Engineer: The target is the C-terminal domain of the Escherichia coli flagellar motor switch protein FliG: MILDQMRERDEEVLGQIQDEMYDFFILSRQNEEVRRRLLDEVPMEDWAVALKGTEALLRRSIYAVMPKRQAQQLEAITARLGPVPVSRIEQIRREIMGIARELEEAGEIQLQLFAERTAE

The starting binder is a nanobody, numbered sequentially rather than by an antibody scheme: ELQLVESGGGLVQAGGSLTVSCAASGRTRRIGYMAWSRQAPGKERELVAGISYRGSTNYADTVKGRFTISRDNAKNTLYLQMNSLKPEDTAMYYCAATFSLVVPSADDLDYWGQGTQVTVSG

Here is the predicted structure of the unmutated complex.
């Protein structure tokens, strides 16, 4: 019983740390190759939902790697998007970050999880 | 083009168990949300269970605790384990999918299989 409780707490804490490390907003810190790859993996409709209520820095970082046609598609989808429950927005963000983690585990991308100390 | 093929249906006694599966194939991007729907004769189609790419599940109240949806993303295969089957579970079971990661309803599922018949007797 006590050992099971200690093990359960350790797993809970590890999960919380991983959620903080792989937060959706770290996408603003990723290089262009990573951001472009994620754009290719996720439909524009999901990006429109995921970007609702985000700060301008994150939105600009995602738009910066888009061809004009993709950016126009995303703007059109966003303009027609009605109210979306916060729970759905958060779920889609977690799904996107899950894809990012899968790609990193497969060696296809490398995520920058911490703030860079040098200018790039 | 995404293609979905169900298998594993059949005749089973009330109280029994059955697993149906769905193989996805074709030149496709990552498959997002996947789901099972069913339609009994003379009734409207009912969404039974859904699963997100990461494995977040949702179930109709009529099957909660008895059915388990799962997916194998490496094989592009969807499963439905059905336990404690009842005659009212008799239906054609359809696999459905979309590239969107999360969907609110069956109307948002773009691709559908031909279905596999599950018949529960007794």
């Amino acid at each position: 019983m006590i050992l099971d409780q200690m093990r359960e707490r350790d797993e809970e804490v590890l999960g919380q740390i991983q959620d903080e490390m792989y937060d959706f907003f770290i996408l603003s810190r990723q290089n262009e190759e990573v951001r472009r790859r994620l754009l290719d993996e996720v439909p524009m409709e999901d990006w429109a939902v995921a970007l609702k209520g985000t700060e301008a820095l994150l939105r600009r970082s995602i738009y910066a790697v888009m061809p004009k046609r993709q950016a126009q598609q995303l703007e059109a989808i966003t303009a027609r998007l009605g109210p979306v429950p916060v729970s759905r927005i958060e779920q889609i963000r977690r799904e996107i970050m899950g894809i990012a983690r899968e790609l990193e585990e497969a060696g296809e991308i490398q995520l920058q999880l911490f703030a860079e100390r040098t200018a790039e | 083009e995404l293609q979905l093929v169900e298998s594993g249906g059949g005749l089973v006694q009330a109280g029994g168990s059955l697993t149906v599966s769905c193989a996805a194939s074709g030149r496709t991007r990552r498959i997002g949300y996947m789901a099972w729907s069913r339609q009994a004769p003379g009734k409207e189609r009912e969404l039974v269970a859904g699963i997100s790419y990461r494995g977040s599940t949702n179930y109709a109240d009529t099957v909660k605790g008895r059915f388990t949806i799962s997916r194998d993303n490496a094989k592009n295969t969807l499963y439905l384990q059905m336990n404690s089957l009842k005659p009212e579970d008799t239906a054609m079971y359809y696999c459905a999918a979309t590239f969107s990661l999360v969907v609110p309803s069956a109307d948002d599922l773009d691709y559908w299989g031909q279905g596999t018949q599950v018949t529960v007797s007794g």

Where does it sit?

Analyst: On a largely helical site where acidic residues accompany the hydrophobic Val42, Ile92, Ile96 and Ile99. Binder Arg30 in CDR1 forms salt bridges with target Glu41 and Glu102, CDR2 hydrogen-bonds to target Glu95, and Leu101 and Val102 in CDR3 cover the hydrophobic patch. All structures and binding effects here are computed, not measured.

Engineer: How does the Ser100→Arg/Pro104→Ser candidate fare against the starting design?

Analyst: It is predicted to fare better, and becomes the baseline for further edits. In CDR3, Ser100 only grazes the target, whereas Arg100 lies against target Glu45 and forms a salt bridge with Asp46, apparently tolerating nearby Arg88. Binder Ser104 adds a hydrogen bond to that target arginine, so either edit could be responsible.

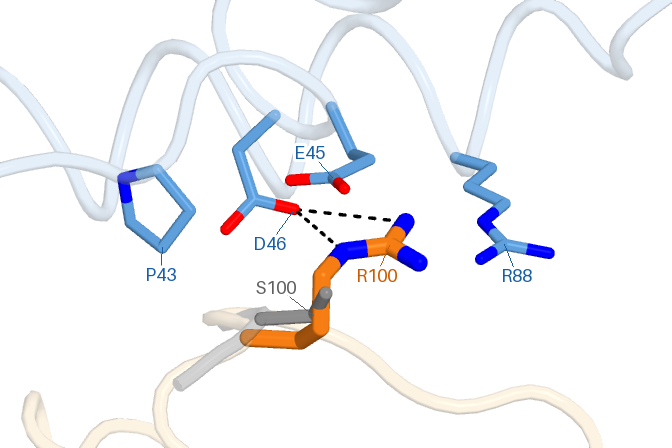
Ser100→Arg near target Glu45, Asp46 and Arg88, with the old side chain gray, the new one orange and target residues blue. These views use one predicted model apiece and draw its polar contacts as dashes; the description keeps to bonds found in a majority of the models.

Engineer: Would it bind better or worse after Ser52→Arg/Leu101→Lys?

Analyst: Far worse, by prediction. In the baseline, Ser52 hydrogen-bonds to target Glu95, and Leu101 nestles among target Val42, Asp46, Glu95 and Ile99. The candidate has no reliable pose, so a penalty for burying lysine's charge is only an inference.

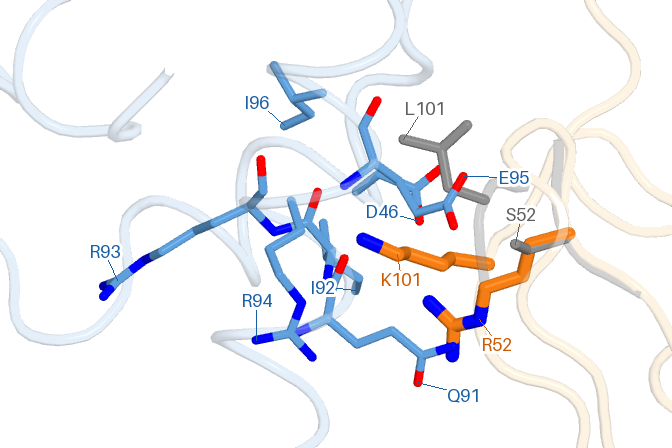
Ser52→Arg/Leu101→Lys laid onto the earlier pose, near target Asp46, Ile92 and Glu95.

Engineer: Arg30→Lys/Leu101→Arg would impair recognition. True?

Analyst: True, predicted recognition is severely impaired, and the binder cannot be placed with confidence. Lysine preserves the charge at binder position 30, so I suspect the loss of leucine's hydrophobic packing more.

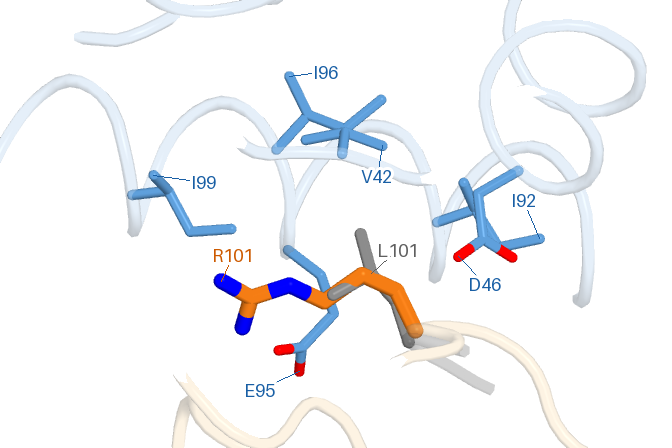
Leu101→Arg laid onto the earlier pose, near target Val42, Asp46 and Ile99.

Engineer: Does Arg29→Lys/Arg100→Lys give better affinity than the baseline?

Analyst: No, predicted affinity is about equal, and the baseline stays. Binder position 29 makes only glancing contact either way. Lys100 lacks arginine's salt bridge to target Asp46, which suggests that positive charge near this acidic patch may suffice.

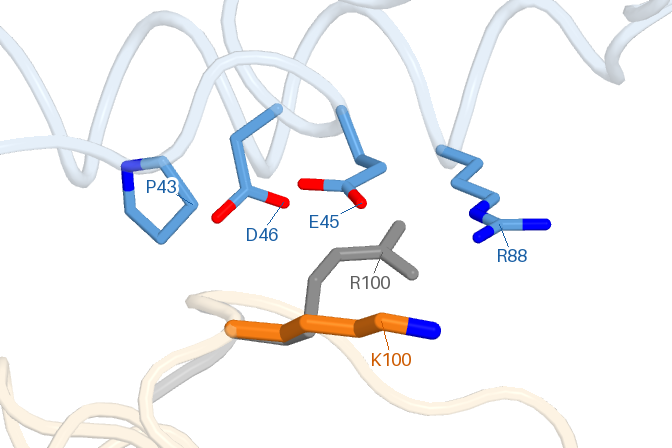
Arg100→Lys beside target Pro43, Glu45 and Asp46.

Engineer: Characterise the effect of Arg54→Asn/Leu101→Asn.

Analyst: Strongly unfavourable in the prediction, with no trustworthy pose. The edits remove binder Arg54, which pairs with target Asp19, and put a polar amide where leucine meets target Val42 and Ile99. Either could hurt.

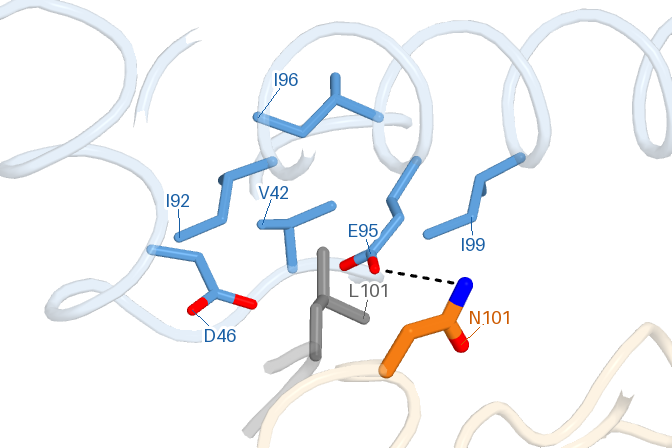
Leu101→Asn with target Val42, Asp46 and Ile99.

Engineer: What is the expected outcome of Arg54→Phe/Val103→Tyr?

Analyst: Likely improved, and both edits are kept. In CDR2, Arg54 pairs with target Asp19 but also sits near target Arg94 and Arg101. Phe54 instead rests on target Glu95, Gly98 and Ile99, plausibly relieving repulsion and covering the space over the glycine. Binder Tyr103 makes no lasting contact, though its contribution is not isolated.

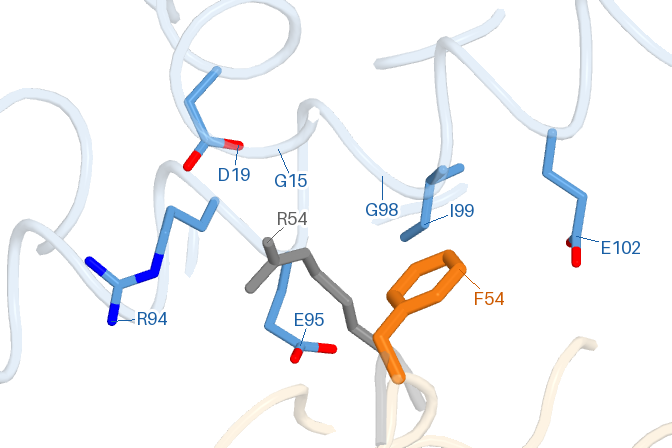
Arg54→Phe near target Asp19, Arg94, Glu95, Gly98 and Ile99.

Engineer: How does Arg100→Ser fare against this baseline?

Analyst: It is predicted to fare worse. Serine hydrogen-bonds to target Asp46 but gives up the salt bridge and the packing along Glu45 and Asp46. This lone edit shows that binder Arg100 itself contributes.

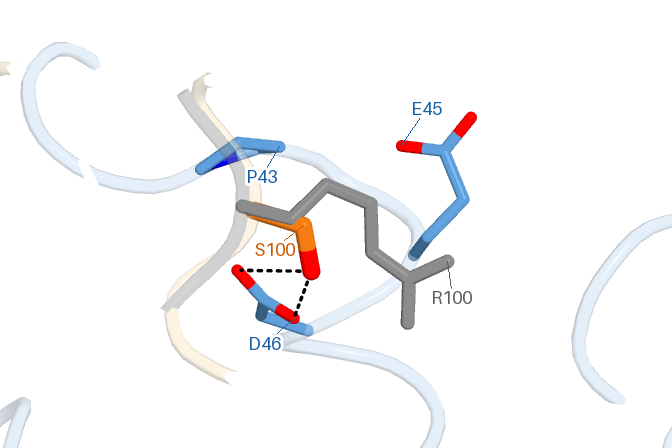
Arg100→Ser beside target Pro43, Glu45 and Asp46.

Engineer: Would binding be better or worse after Leu101→Tyr?

Analyst: Far worse, as modelled, with no dependable pose. Changing binder Leu101 alone is therefore enough to do the damage. Tyrosine is probably too large or too polar for the space between target Val42 and Ile99.

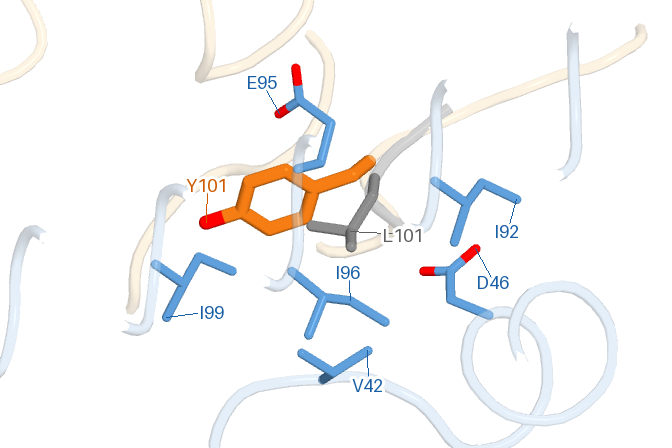
Leu101→Tyr laid onto the earlier pose, among target Val42, Ile92, Ile96 and Ile99.

Engineer: Arg100→Ser/Ser104→Leu would impair recognition. True?

Analyst: True, according to the prediction. Binder position 100 again trades its salt bridge with target Asp46 for a hydrogen bond. Binder Leu104 leans on target Arg88 where serine hydrogen-bonds, and does not make up the loss.

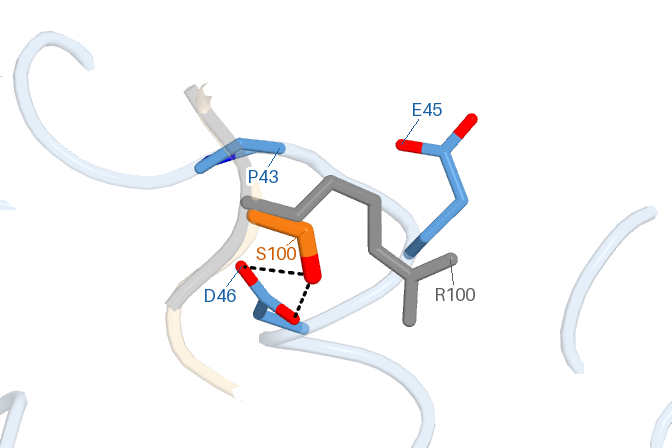
Arg100→Ser with target Pro43, Glu45 and Asp46.

Engineer: Does Phe99→Arg/Tyr103→Pro give better affinity?

Analyst: Yes, better predicted affinity, making this the baseline. In CDR3, Phe99 merely brushes target Pro43, while Arg99 packs against it and hydrogen-bonds to the backbone of target Asp40 and Glu41. Binder Pro103 hardly touches the target but may stiffen the loop. Binder Arg29 also gains a salt bridge to target Asp40, and binder Val102 a backbone hydrogen bond to target Arg88. The credit cannot be divided.

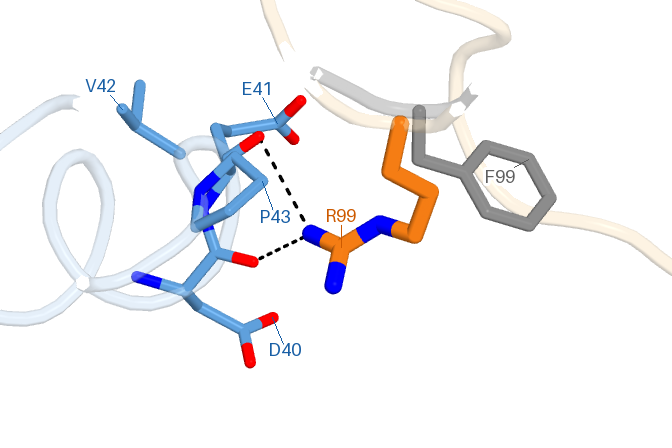
Phe99→Arg beside target Asp40, Glu41 and Pro43.

Engineer: Characterise the effect of Arg100→Ser in this setting.

Analyst: Unfavourable: computed binding suffers. A hydrogen bond to target Asp46 replaces the salt bridge and the packing across Pro43, Glu45 and Asp46. The binder's neighbouring Arg99 apparently cannot stand in.

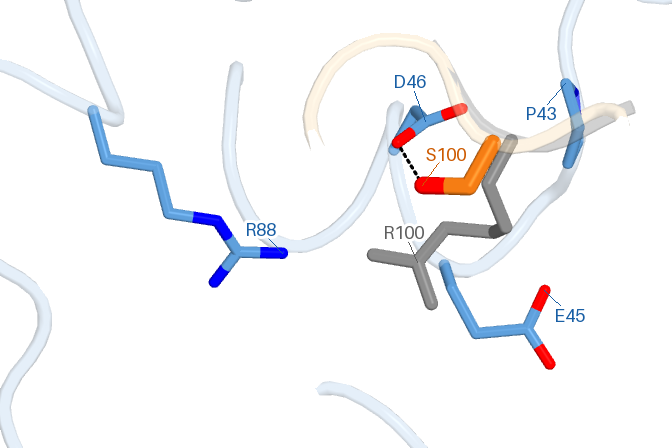
Arg100→Ser near target Glu45, Asp46 and Arg88.

Engineer: Report the expected outcome of Phe54→His/Ser104→Ile.

Analyst: Likely impaired. Binder His54 keeps the ring's packing partners and adds hydrogen bonds to target Glu95, so its contacts do not explain the drop. Binder position 104 skims target Arg88 either way, but binder Val102 loses its backbone hydrogen bond to that arginine, which may matter.

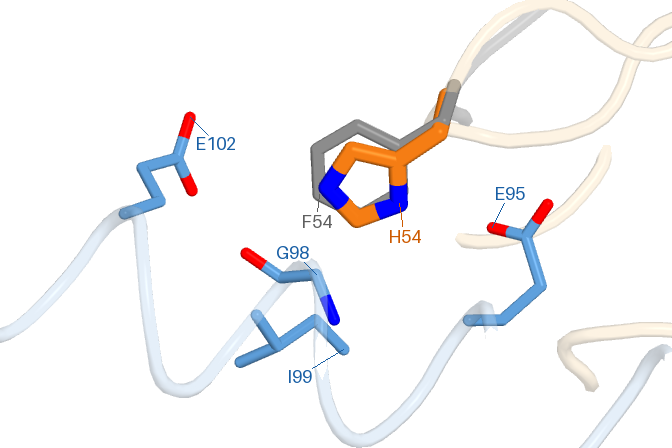
Phe54→His against target Glu95, Gly98 and Ile99.

Engineer: How does the Arg29→Asn/Ser52→Leu candidate fare?

Analyst: About equally in the prediction, so the baseline stands. Binder Asn29 loses arginine's bonds to target Asp40, while binder Leu52 exchanges a hydrogen bond for packing against target Gln91 and Glu95. Either the lost bonds matter little or the new packing offsets them.

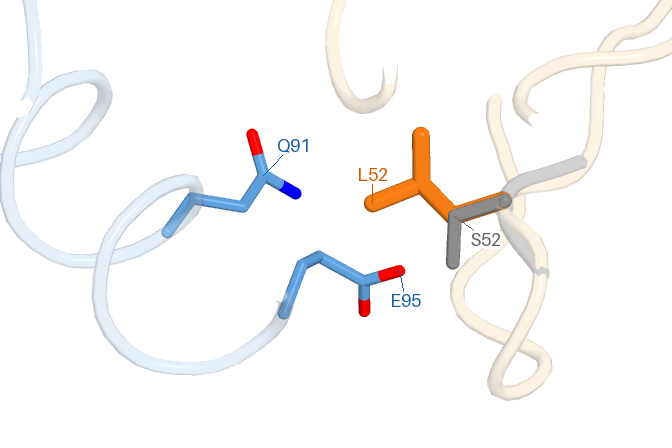
Ser52→Leu beside target Gln91 and Glu95.

Engineer: Would it bind better or worse after Leu101→Phe/Val102→Trp?

Analyst: Far worse, the prediction says. Both rings retain most of the old contacts, and binder Trp102 even hydrogen-bonds to target Glu95. However, binder Arg100 loses its salt bridge and packing with target Asp46. The added bulk may keep CDR3 from seating properly.

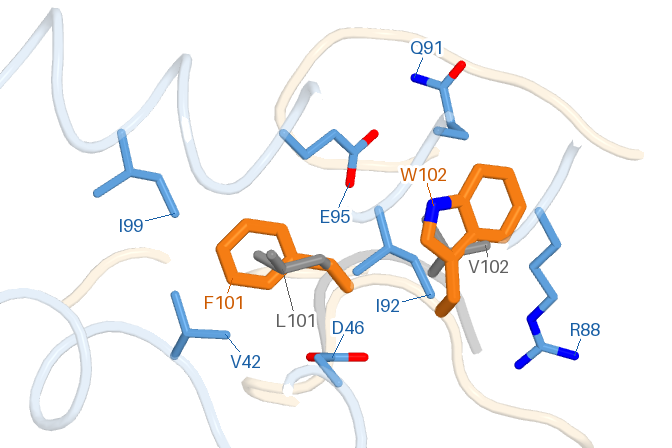
Leu101→Phe/Val102→Trp among target Val42, Asp46, Ile92 and Glu95.

Engineer: Ser52→Thr would impair recognition. True?

Analyst: Not true; predicted recognition improves, and the edit is kept. Threonine preserves the hydrogen bond to target Glu95 and, with its extra methyl group, also packs against it. Binder Tyr53 and Phe54 gain backbone hydrogen bonds to the same glutamate, and Phe54 reaches target Glu102, suggesting a more snugly seated CDR2.

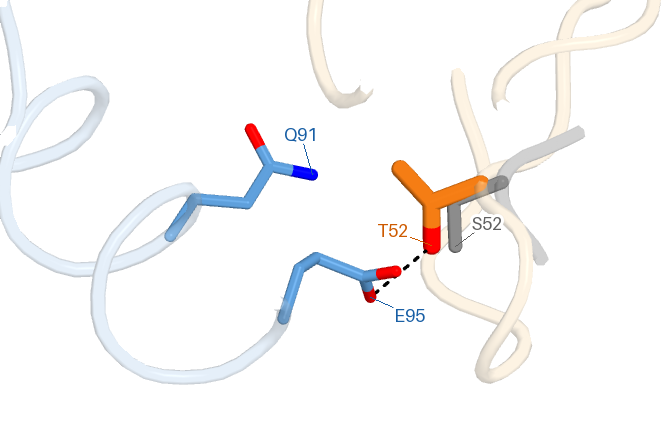
Ser52→Thr beside target Gln91 and Glu95.

Engineer: Does Arg29→Lys/Arg30→Asp give better affinity?

Analyst: No, far poorer predicted affinity. Neither new residue holds a steady contact, so the salt bridges to target Asp40, Glu41 and Glu102 disappear. Since other candidates tolerate changes at binder position 29, the likelier cause is Asp30, which brings negative charge toward the target's glutamates.

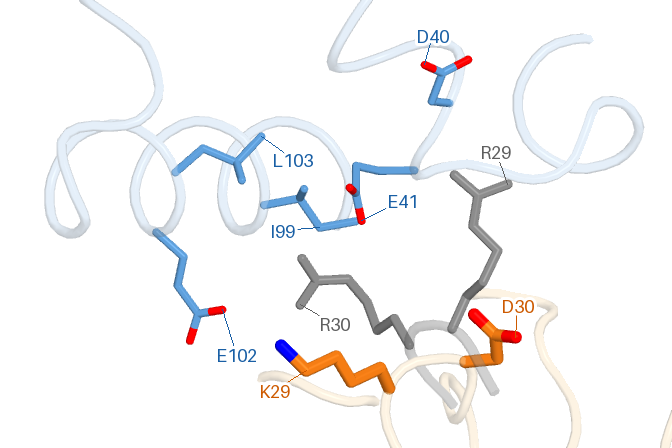
Arg29→Lys/Arg30→Asp near target Asp40, Glu41 and Glu102.

Engineer: Which design comes out best overall?

Analyst: The one carrying Ser52→Thr/Arg54→Phe/Phe99→Arg/Ser100→Arg/Val103→Pro/Pro104→Ser. It is predicted to bind far better than the start, with a confidently modelled interface: ELQLVESGGGLVQAGGSLTVSCAASGRTRRIGYMAWSRQAPGKERELVAGITYFGSTNYADTVKGRFTISRDNAKNTLYLQMNSLKPEDTAMYYCAATRRLVPSSADDLDYWGQGTQVTVSG

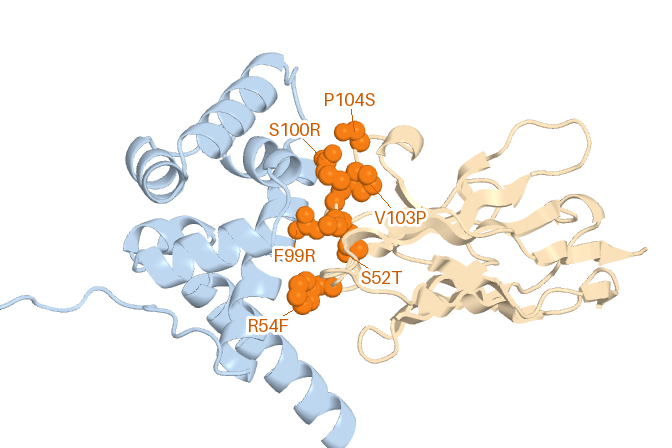
The final complex, with the target pale blue, the binder pale orange and side chains that differ from the start as orange spheres.

Engineer: What does this target want from a binder?

Analyst: The predictions favour a compact hydrophobic centre flanked by positive charge. Binder Leu101 sits against target Val42 and Ile99, with binder Val102 on target Ile92. Around them, binder Arg30 pairs with target Glu41 and Glu102, and binder Arg100 with target Asp46, where lysine may also serve. Binder Arg99 and Pro103 are favoured as a pair.

Along the target helix bearing Glu95, they favour threonine at binder position 52, for hydrogen bonding plus packing, and probably phenylalanine at 54. Binder position 29 seems forgiving. They disfavour serine at 100, probably an acid at 30, and above all replacing Leu101: every candidate with a charged, polar or aromatic residue there is predicted to bind far worse.